An aspartate in a surface loop, next to the nonpolar side chains of a neighbouring strand, marked the site this nanobody faced on a bacterial tRNA/rRNA methyltransferase SpoU type domain-containing protein. Every gain, loss and unchanged result below, like every structure, was computed rather than measured.

Target sequence: MKKYVILHNIRSRHNVGAIFRTCDGAGVSKIFLTGYTPAPIDRFGRVVGEIKKTSLGASEMVEWEQTDDARSIIRLLQDKGAIVVAVEQAPNSISLYDFDEPKNIAYVFGNEITGVESEVLAECDGIIEIPMAGQKESLNVSSTVAIVLFQKPA

Starting nanobody: EVQLLESGGGLVQPGGSLRLSCAASGFTIYNYNMSWVRQAPGKGPEWVSGIFRGGDNPYYAASVKGRFTISRDNSKNTLYLQMNSLRAEDTAVYYCARLFNLQLSGENEPRGQGTLVTVSS

This is the structural model for those sequences.
Amino acid sequence: MKKYVILHNIRSRHNVGAIFRTCDGAGVSKIFLTGYTPAPIDRFGRVVGEIKKTSLGASEMVEWEQTDDARSIIRLLQDKGAIVVAVEQAPNSISLYDFDEPKNIAYVFGNEITGVESEVLAECDGIIEIPMAGQKESLNVSSTVAIVLFQKPA
Amino acid sequence: EVQLLESGGGLVQPGGSLRLSCAASGFTIYNYNMSWVRQAPGKGPEWVSGIFRGGDNPYYAASVKGRFTISRDNSKNTLYLQMNSLRAEDTAVYYCARLFNLQLSGENEPRGQGTLVTVSS
């Protein structure tokens, strides 16, 4: 089983660092940082300390790549045989609890406030959601990543 | 032109089985996410089962998991739904769709006429 994570337009360096740590723990093969998601290394080759600190060094353990274009990465992963799903609260989403995770999977997580825009969603194979029982409509993105990546073992 | 032709429905007693077929033309079903959707009288469409493109990754609505099996035969360009342990609640017109989810918001994809499944004593 291969797992990939696409972090599209995540604003918070803290969230990115937390997600790196979670991805290391879940055995994610590669993280794609798309749009304006900050990377662990800046454009001048310097370590982004906040990401290194919040990831507890996982930013040096998990393979990652940065690019502006999420749709190109989605298509690339699809061409390599991955099923690509966005994680969103949407009327047409599928409950995480009804989702049988494919062996080769990529998850798209979007902006903390605005989510994943429609042209990126349209590129995905599907949309999954975490059902919410309370009054809050969404979770912090790092929590969402953890729940999805640690869904049930086979 | 994309065409989908559902068949295999009928009248069956509770606990019985049926196998639905969806013959596709105008596209290769292996390259698309495919689904079965059903619509009971007086109700809106309900997604039943889907299978992801390019592989053998099926999944099911909770109401049918363990009883229904989606599959496809790429040499015949045909999608199947094996329905076992049928219940009265499974009575509906069944459609196949060339989309992973029907987008219950009204996306206009070509559909066939569907095939009626009636489960009754």
């Amino acid at each position: 089983m291969k797992k990939y994570v696409i972090l599209h337009n995540i604003r918070s360096r803290h969230n990115v660092g937390a997600i790196f740590r979670t991805c290391d723990g879940a055995g994610v093969s590669k993280i794609f940082l798309t749009g304006y998601t900050p990377a662990p290394i800046d454009r001048f080759g310097r370590v982004v300390g906040e990401i290194k600190k919040t990831s507890l060094g996982a930013s040096e353990m998990v393979e990652w790549e940065q690019t502006d274009d999420a749709r190109s990465i989605i298509r690339l992963l699809q061409d390599k045989g991955a099923i690509v799903v966005a994680v969103e609260q949407a009327p047409n989403s599928i409950s995480l609890y009804d989702f049988d995770e494919p062996k080769n999977i990529a998850y798209v997580f979007g902006n903390e406030i605005t989510g994943v825009e429609s042209e990126v969603l349209a590129e995905c194979d599907g949309i999954i959601e975490i059902p919410m029982a309370g009054q809050k409509e969404s979770l912090n993105v790092s929590s969402t990543v953890a729940i999805v990546l640690f869904q049930k073992p086979a | 032109e994309v065409q989908l032709l559902e068949s295999g429905g009928g009248l069956v007693q509770p606990g019985g089985s049926l196998r639905l077929s969806c013959a596709a033309s105008g596209f290769t079903i292996y390259n698309y996410n495919m689904s079965w959707v059903r619509q009971a009288p007086g109700k809106g469409p309900e997604w039943v089962s889907g299978i992801f493109r390019g592989g053998d990754n099926p999944y099911y609505a909770a109401s049918v998991k363990g009883r229904f099996t989606i599959s496809r035969d790429n040499s015949k360009n045909t999608l199947y739904l094996q329905m076992n342990s049928l219940r009265a609640e499974d009575t509906a017109v069944y459609y196949c769709a060339r989309l992973f989810n029907l987008q219950l918001s009204g996306e206009n994809e070509p559909r066939g006429q569907g095939t009626l499944v009636t489960v009754s004593s």

Numbering ran sequentially along each chain, without an antibody scheme. The aspartate was the target's D125, which formed a salt bridge with binder R53 and a backbone hydrogen bond with binder N33. Binder F52 lay against it and against target I83, V85 and F99. Each candidate was made from, and compared with, the reference: the best design up to that point.

The first candidate carried P58T in CDR2 and ranked far better, becoming the reference. The proline had only grazed target D100, and the threonine made no consistent contact, so contacts did not explain the gain. Proline restricts the backbone, and removing it may have let this stretch settle more favourably.

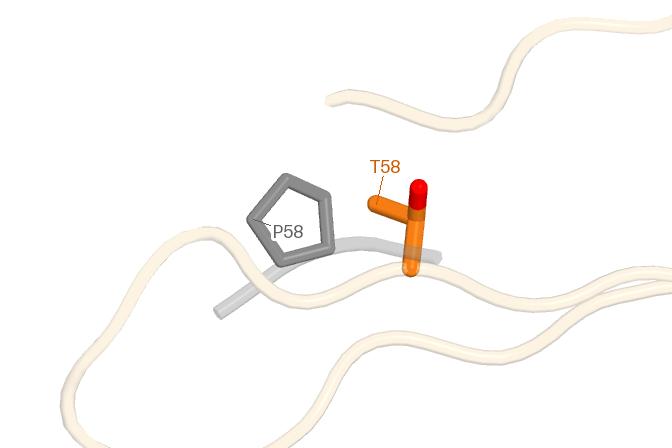
P58T, with the old side chain gray and the new one orange; target residues, blue in the close-ups, were too distant to be drawn here. The close-ups each come from a single predicted structure, whose polar contacts are dashed; the text counts only contacts that most of the models share.

With F52W, also in CDR2, predicted affinity decreased sharply, and the mutation was dropped. The phenylalanine had nestled among target I83, F99, P102 and D125, whereas the tryptophan variant could not be placed reliably. The larger ring may have fitted poorly in that space.

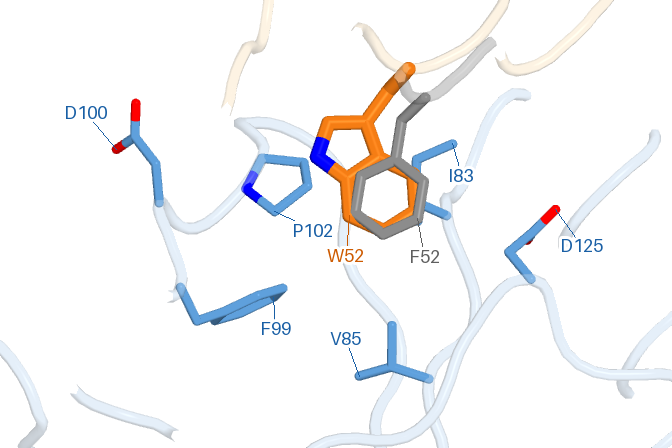
F52W, shown with target I83, V85, F99, P102 and D125.

The CDR2 mutation Y59R ranked far worse, leaving the reference unchanged. The tyrosine had rested on target I94, and with arginine no trustworthy model of the complex emerged. A charged group was probably a poor partner for the isoleucine's hydrocarbon surface.

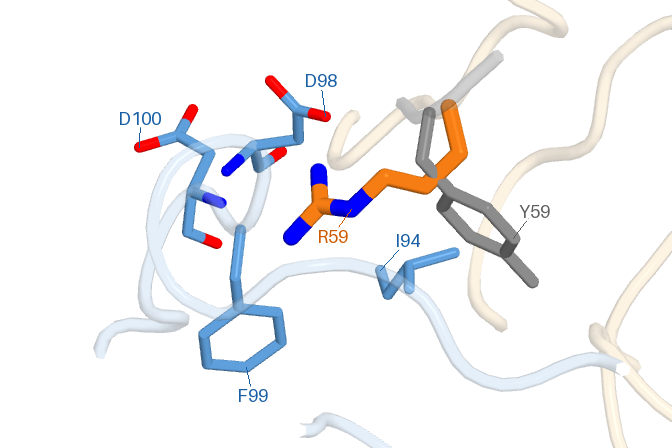
Y59R beside target I94, D98, F99 and D100.

A candidate with F100K in CDR3 was predicted to bind much more tightly. The phenylalanine had leaned on target C124 and D125. The lysine instead formed a salt bridge with target E123 and a hydrogen bond with target Q78, both in helices, suggesting that a flexible, positive side chain suited this acidic, polar edge. Elsewhere, binder F52 gained contact with target V85 and G126, and binder N101 gained a hydrogen bond to the backbone of target C124. F100K joined P58T in the reference.

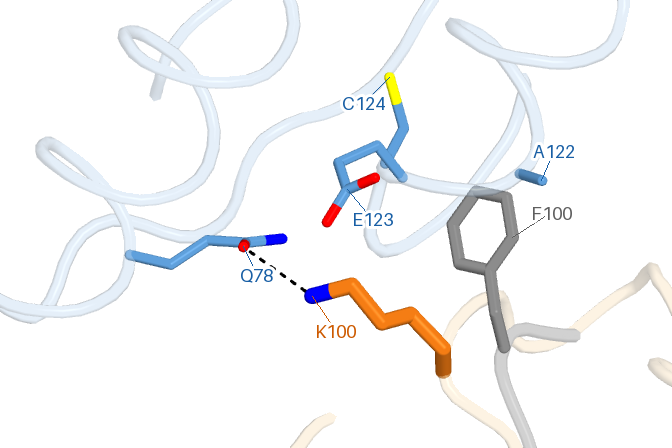
F100K near target Q78, A122, E123 and C124, with the old binder laid onto the new pose.

F52W was then tried on this updated reference and was far inferior by the score. This time the tryptophan could be placed: it kept the contacts with target I83, V85, D125 and G126 but exchanged P102 for I94. Binder K100 lost its hydrogen bond to target Q78, and binder L104 lost contact with target L121. The extra bulk seemed to disturb the seating of CDR3, and phenylalanine stayed.

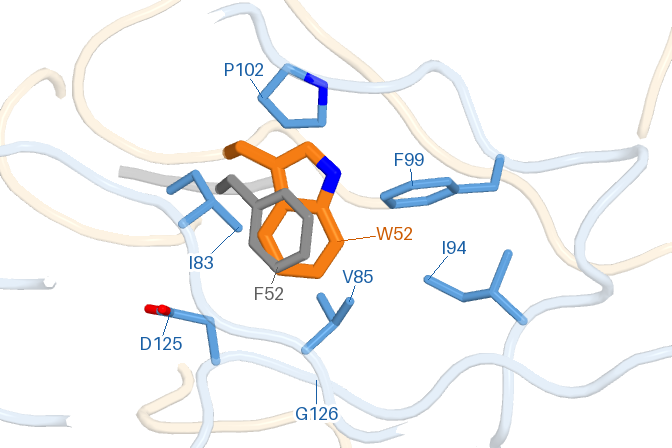
F52W among target I83, V85, I94, P102, D125 and G126.

Predicted affinity increased with Y59L in CDR2. The tyrosine had touched target I94 and F99 and hydrogen-bonded to the backbone of target D100; leucine kept the nonpolar contacts without the bond. Binder W47, in the framework, now reached target I94, while binder F52 gained target F99 and lost V85 and G126. Taken with the arginine result, this suggested that nonpolar fit mattered more here than a polar tip. Y59L was carried forward.

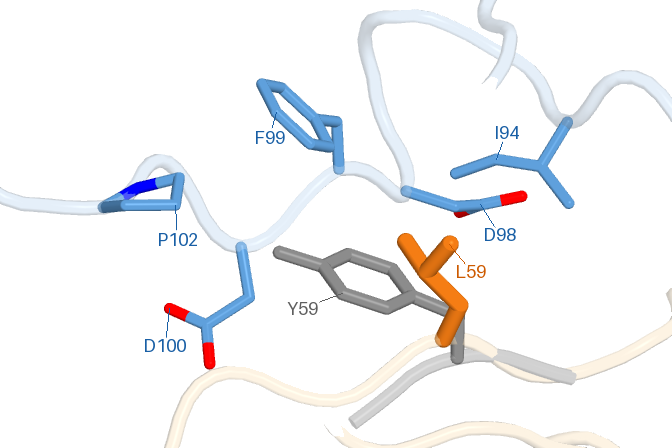
Y59L with target I94, D98, F99, D100 and P102.

The next candidate, Q103Y in CDR3, ranked far worse and was set aside. The glutamine had hydrogen-bonded to the backbones of target N92 and I127. Tyrosine kept the bond from its own backbone to N92 and added contact with target I94, but lost the side-chain bonds. An amide can donate and accept hydrogen bonds through separate atoms, an arrangement the ring apparently could not replace.

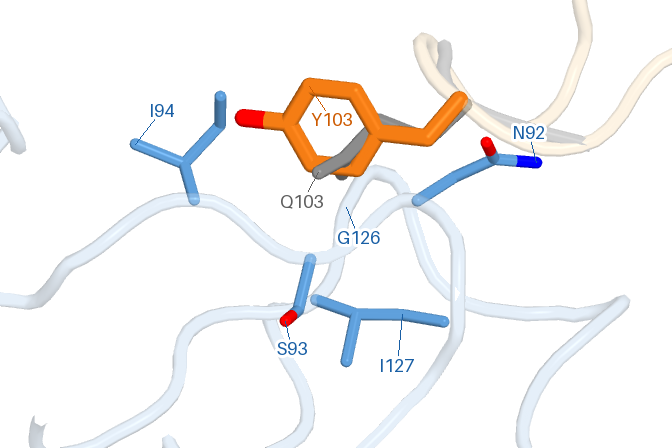
Q103Y alongside target N92, S93, I94, G126 and I127.

F52R, in CDR2, was predicted to bind much more weakly and was not kept. In the reference, the ring sat against target I83, F99, P102 and D125; the arginine variant had no dependable placement. Although D125 offered a negative charge, the surroundings were mostly nonpolar, and burying arginine there was probably costly.

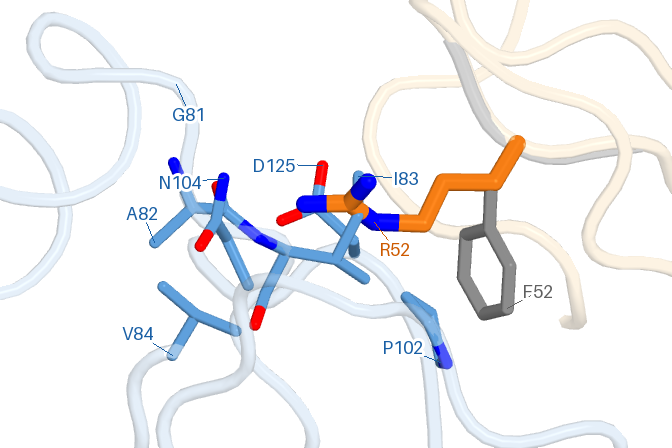
F52R laid onto the earlier design's pose, near target A82, I83, P102 and D125.

L104M in CDR3 left predicted affinity about the same, so the reference kept its leucine. Both side chains touched target L121 and I127, and methionine also reached A122. This patch appeared to accept either nonpolar residue, with no evident reward for the added contact.

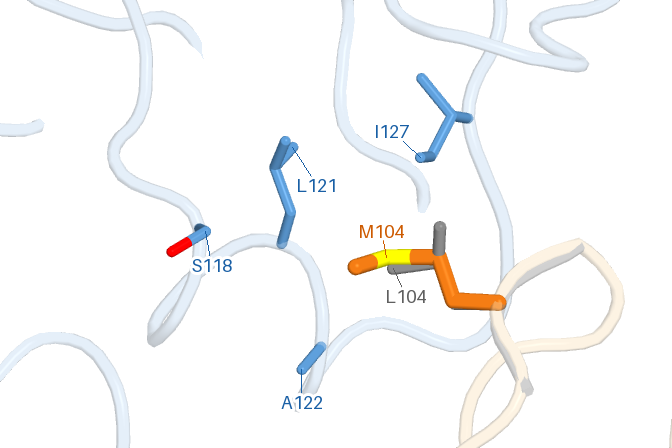
L104M facing target S118, L121, A122 and I127.

The charge reversal R53E in CDR2 ranked worse and was discarded. Arginine had paired with target D125, hydrogen-bonded to the backbone of A82 and lain along Q78 and I83. Glutamate held no lasting contact, plausibly because D125 repelled it. Its neighbours loosened too: binder F52 lost target F99 and P102, and binder N57 lost a hydrogen bond to target D100.

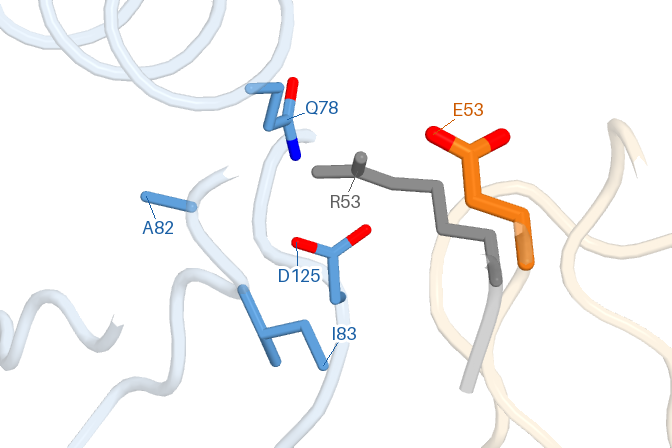
R53E with target Q78, A82, I83 and D125.

A candidate bearing Q103F in CDR3 was inferior by the score, and the reference stood. Phenylalanine spread across target N92, I94, G126 and I127 but made none of the glutamine's hydrogen bonds. As with tyrosine, broader contact did not seem to compensate for leaving the target's backbone groups without their partner.

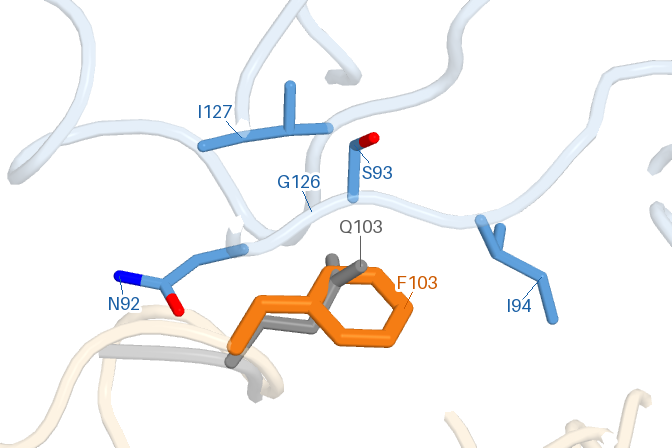
Q103F beside target N92, S93, I94, G126 and I127.

Predicted affinity decreased steeply with N33H in CDR1, which was rejected. Histidine hydrogen-bonded to target D125, as asparagine had, and also pressed against it. Meanwhile, binder R53 lost its salt bridge to D125 and its contact with target Q78. The larger residue may have preserved its own bond at the arginine's expense.

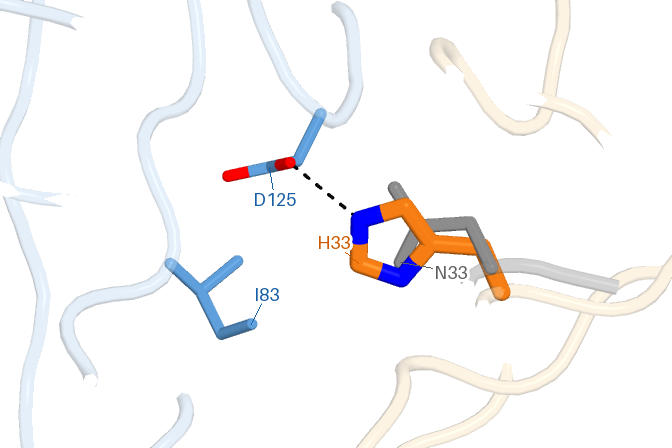
N33H next to target I83 and D125.

N101R in CDR3 ranked far worse and went no further. Asparagine had hydrogen-bonded to the backbones of target L121 and C124. Arginine touched more of the target but lost the bond to C124, and binder L104 came away from target L121 and I127. Because the arginine now contacted those same residues, it had probably displaced the leucine.

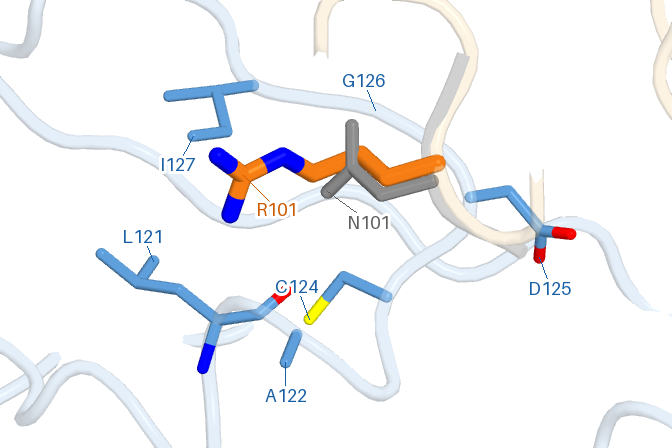
N101R among target L121, C124, D125, G126 and I127.

The candidate with N33K in CDR1 was far inferior by the score, so asparagine remained. The original side chain had hydrogen-bonded to target D125, but the lysine variant's position was too uncertain to assign contacts. Together with histidine, it suggested that space here was tight, even for a residue whose charge complemented the aspartate.

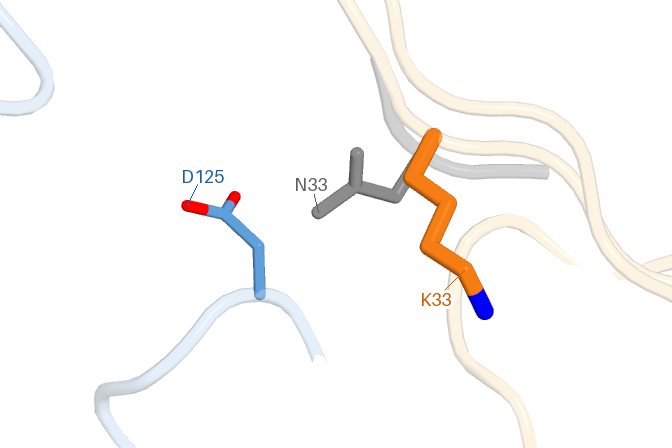
N33K laid onto the earlier design's pose, with target D125.

With N101Q in CDR3, the nanobody was predicted to bind far more weakly, and the reference was retained. Glutamine preserved the hydrogen bonds to the backbones of target L121 and C124 and added contact with G126 and I127. However, binder Q103 lost its hydrogen bonds with target N92, and binder W47 lost contact with that residue. As with arginine, a longer side chain here appeared to unsettle its neighbours, although the difference was only a methylene group.

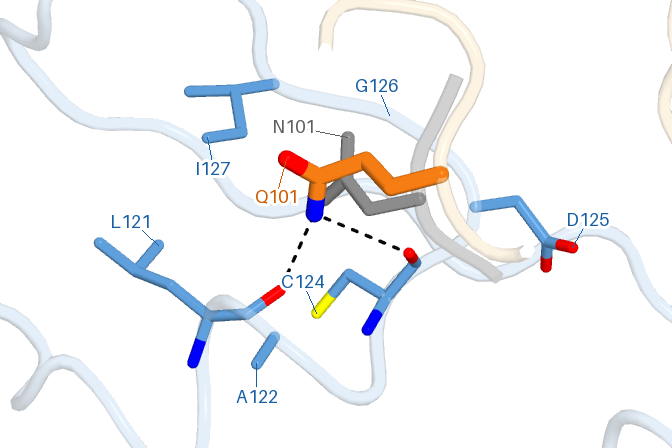
N101Q with target L121, C124, D125, G126 and I127.

The best design overall combined P58T, Y59L and F100K. It ranked far better than the start, and its interface was predicted with confidence.

Final nanobody: EVQLLESGGGLVQPGGSLRLSCAASGFTIYNYNMSWVRQAPGKGPEWVSGIFRGGDNTLYAASVKGRFTISRDNSKNTLYLQMNSLRAEDTAVYYCARLKNLQLSGENEPRGQGTLVTVSS

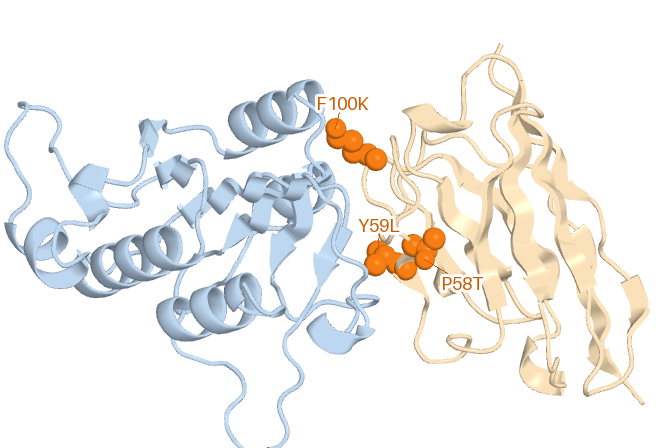
The final complex, with the target pale blue, the binder pale orange and the side chains that differed from the start as orange spheres.

The predictions favoured a binder that surrounded target D125 with a compact hydrogen-bonding residue at 33, a positive arginine at 53 and a phenylalanine at 52, whose ring also covered target I83, F99 and P102. They preferred leucine at binder position 59, against target I94 and F99, and lysine at 100, reaching target E123 and Q78. Threonine was favoured over proline at 58, where the binder's backbone hydrogen-bonded to target D100 in the final model. In CDR3, they favoured amides matched to the target's backbone, asparagine at 101 and glutamine at 103, with either leucine or methionine at 104.

The changes to avoid, by these predictions, were larger side chains at binder positions 33, 52 and 101, arginine on the nonpolar patch at 52 or 59, a negative charge at 53, and aromatic rings at 103. Additional contact generally did not help when it cost an existing hydrogen bond or salt bridge made by a neighbouring residue.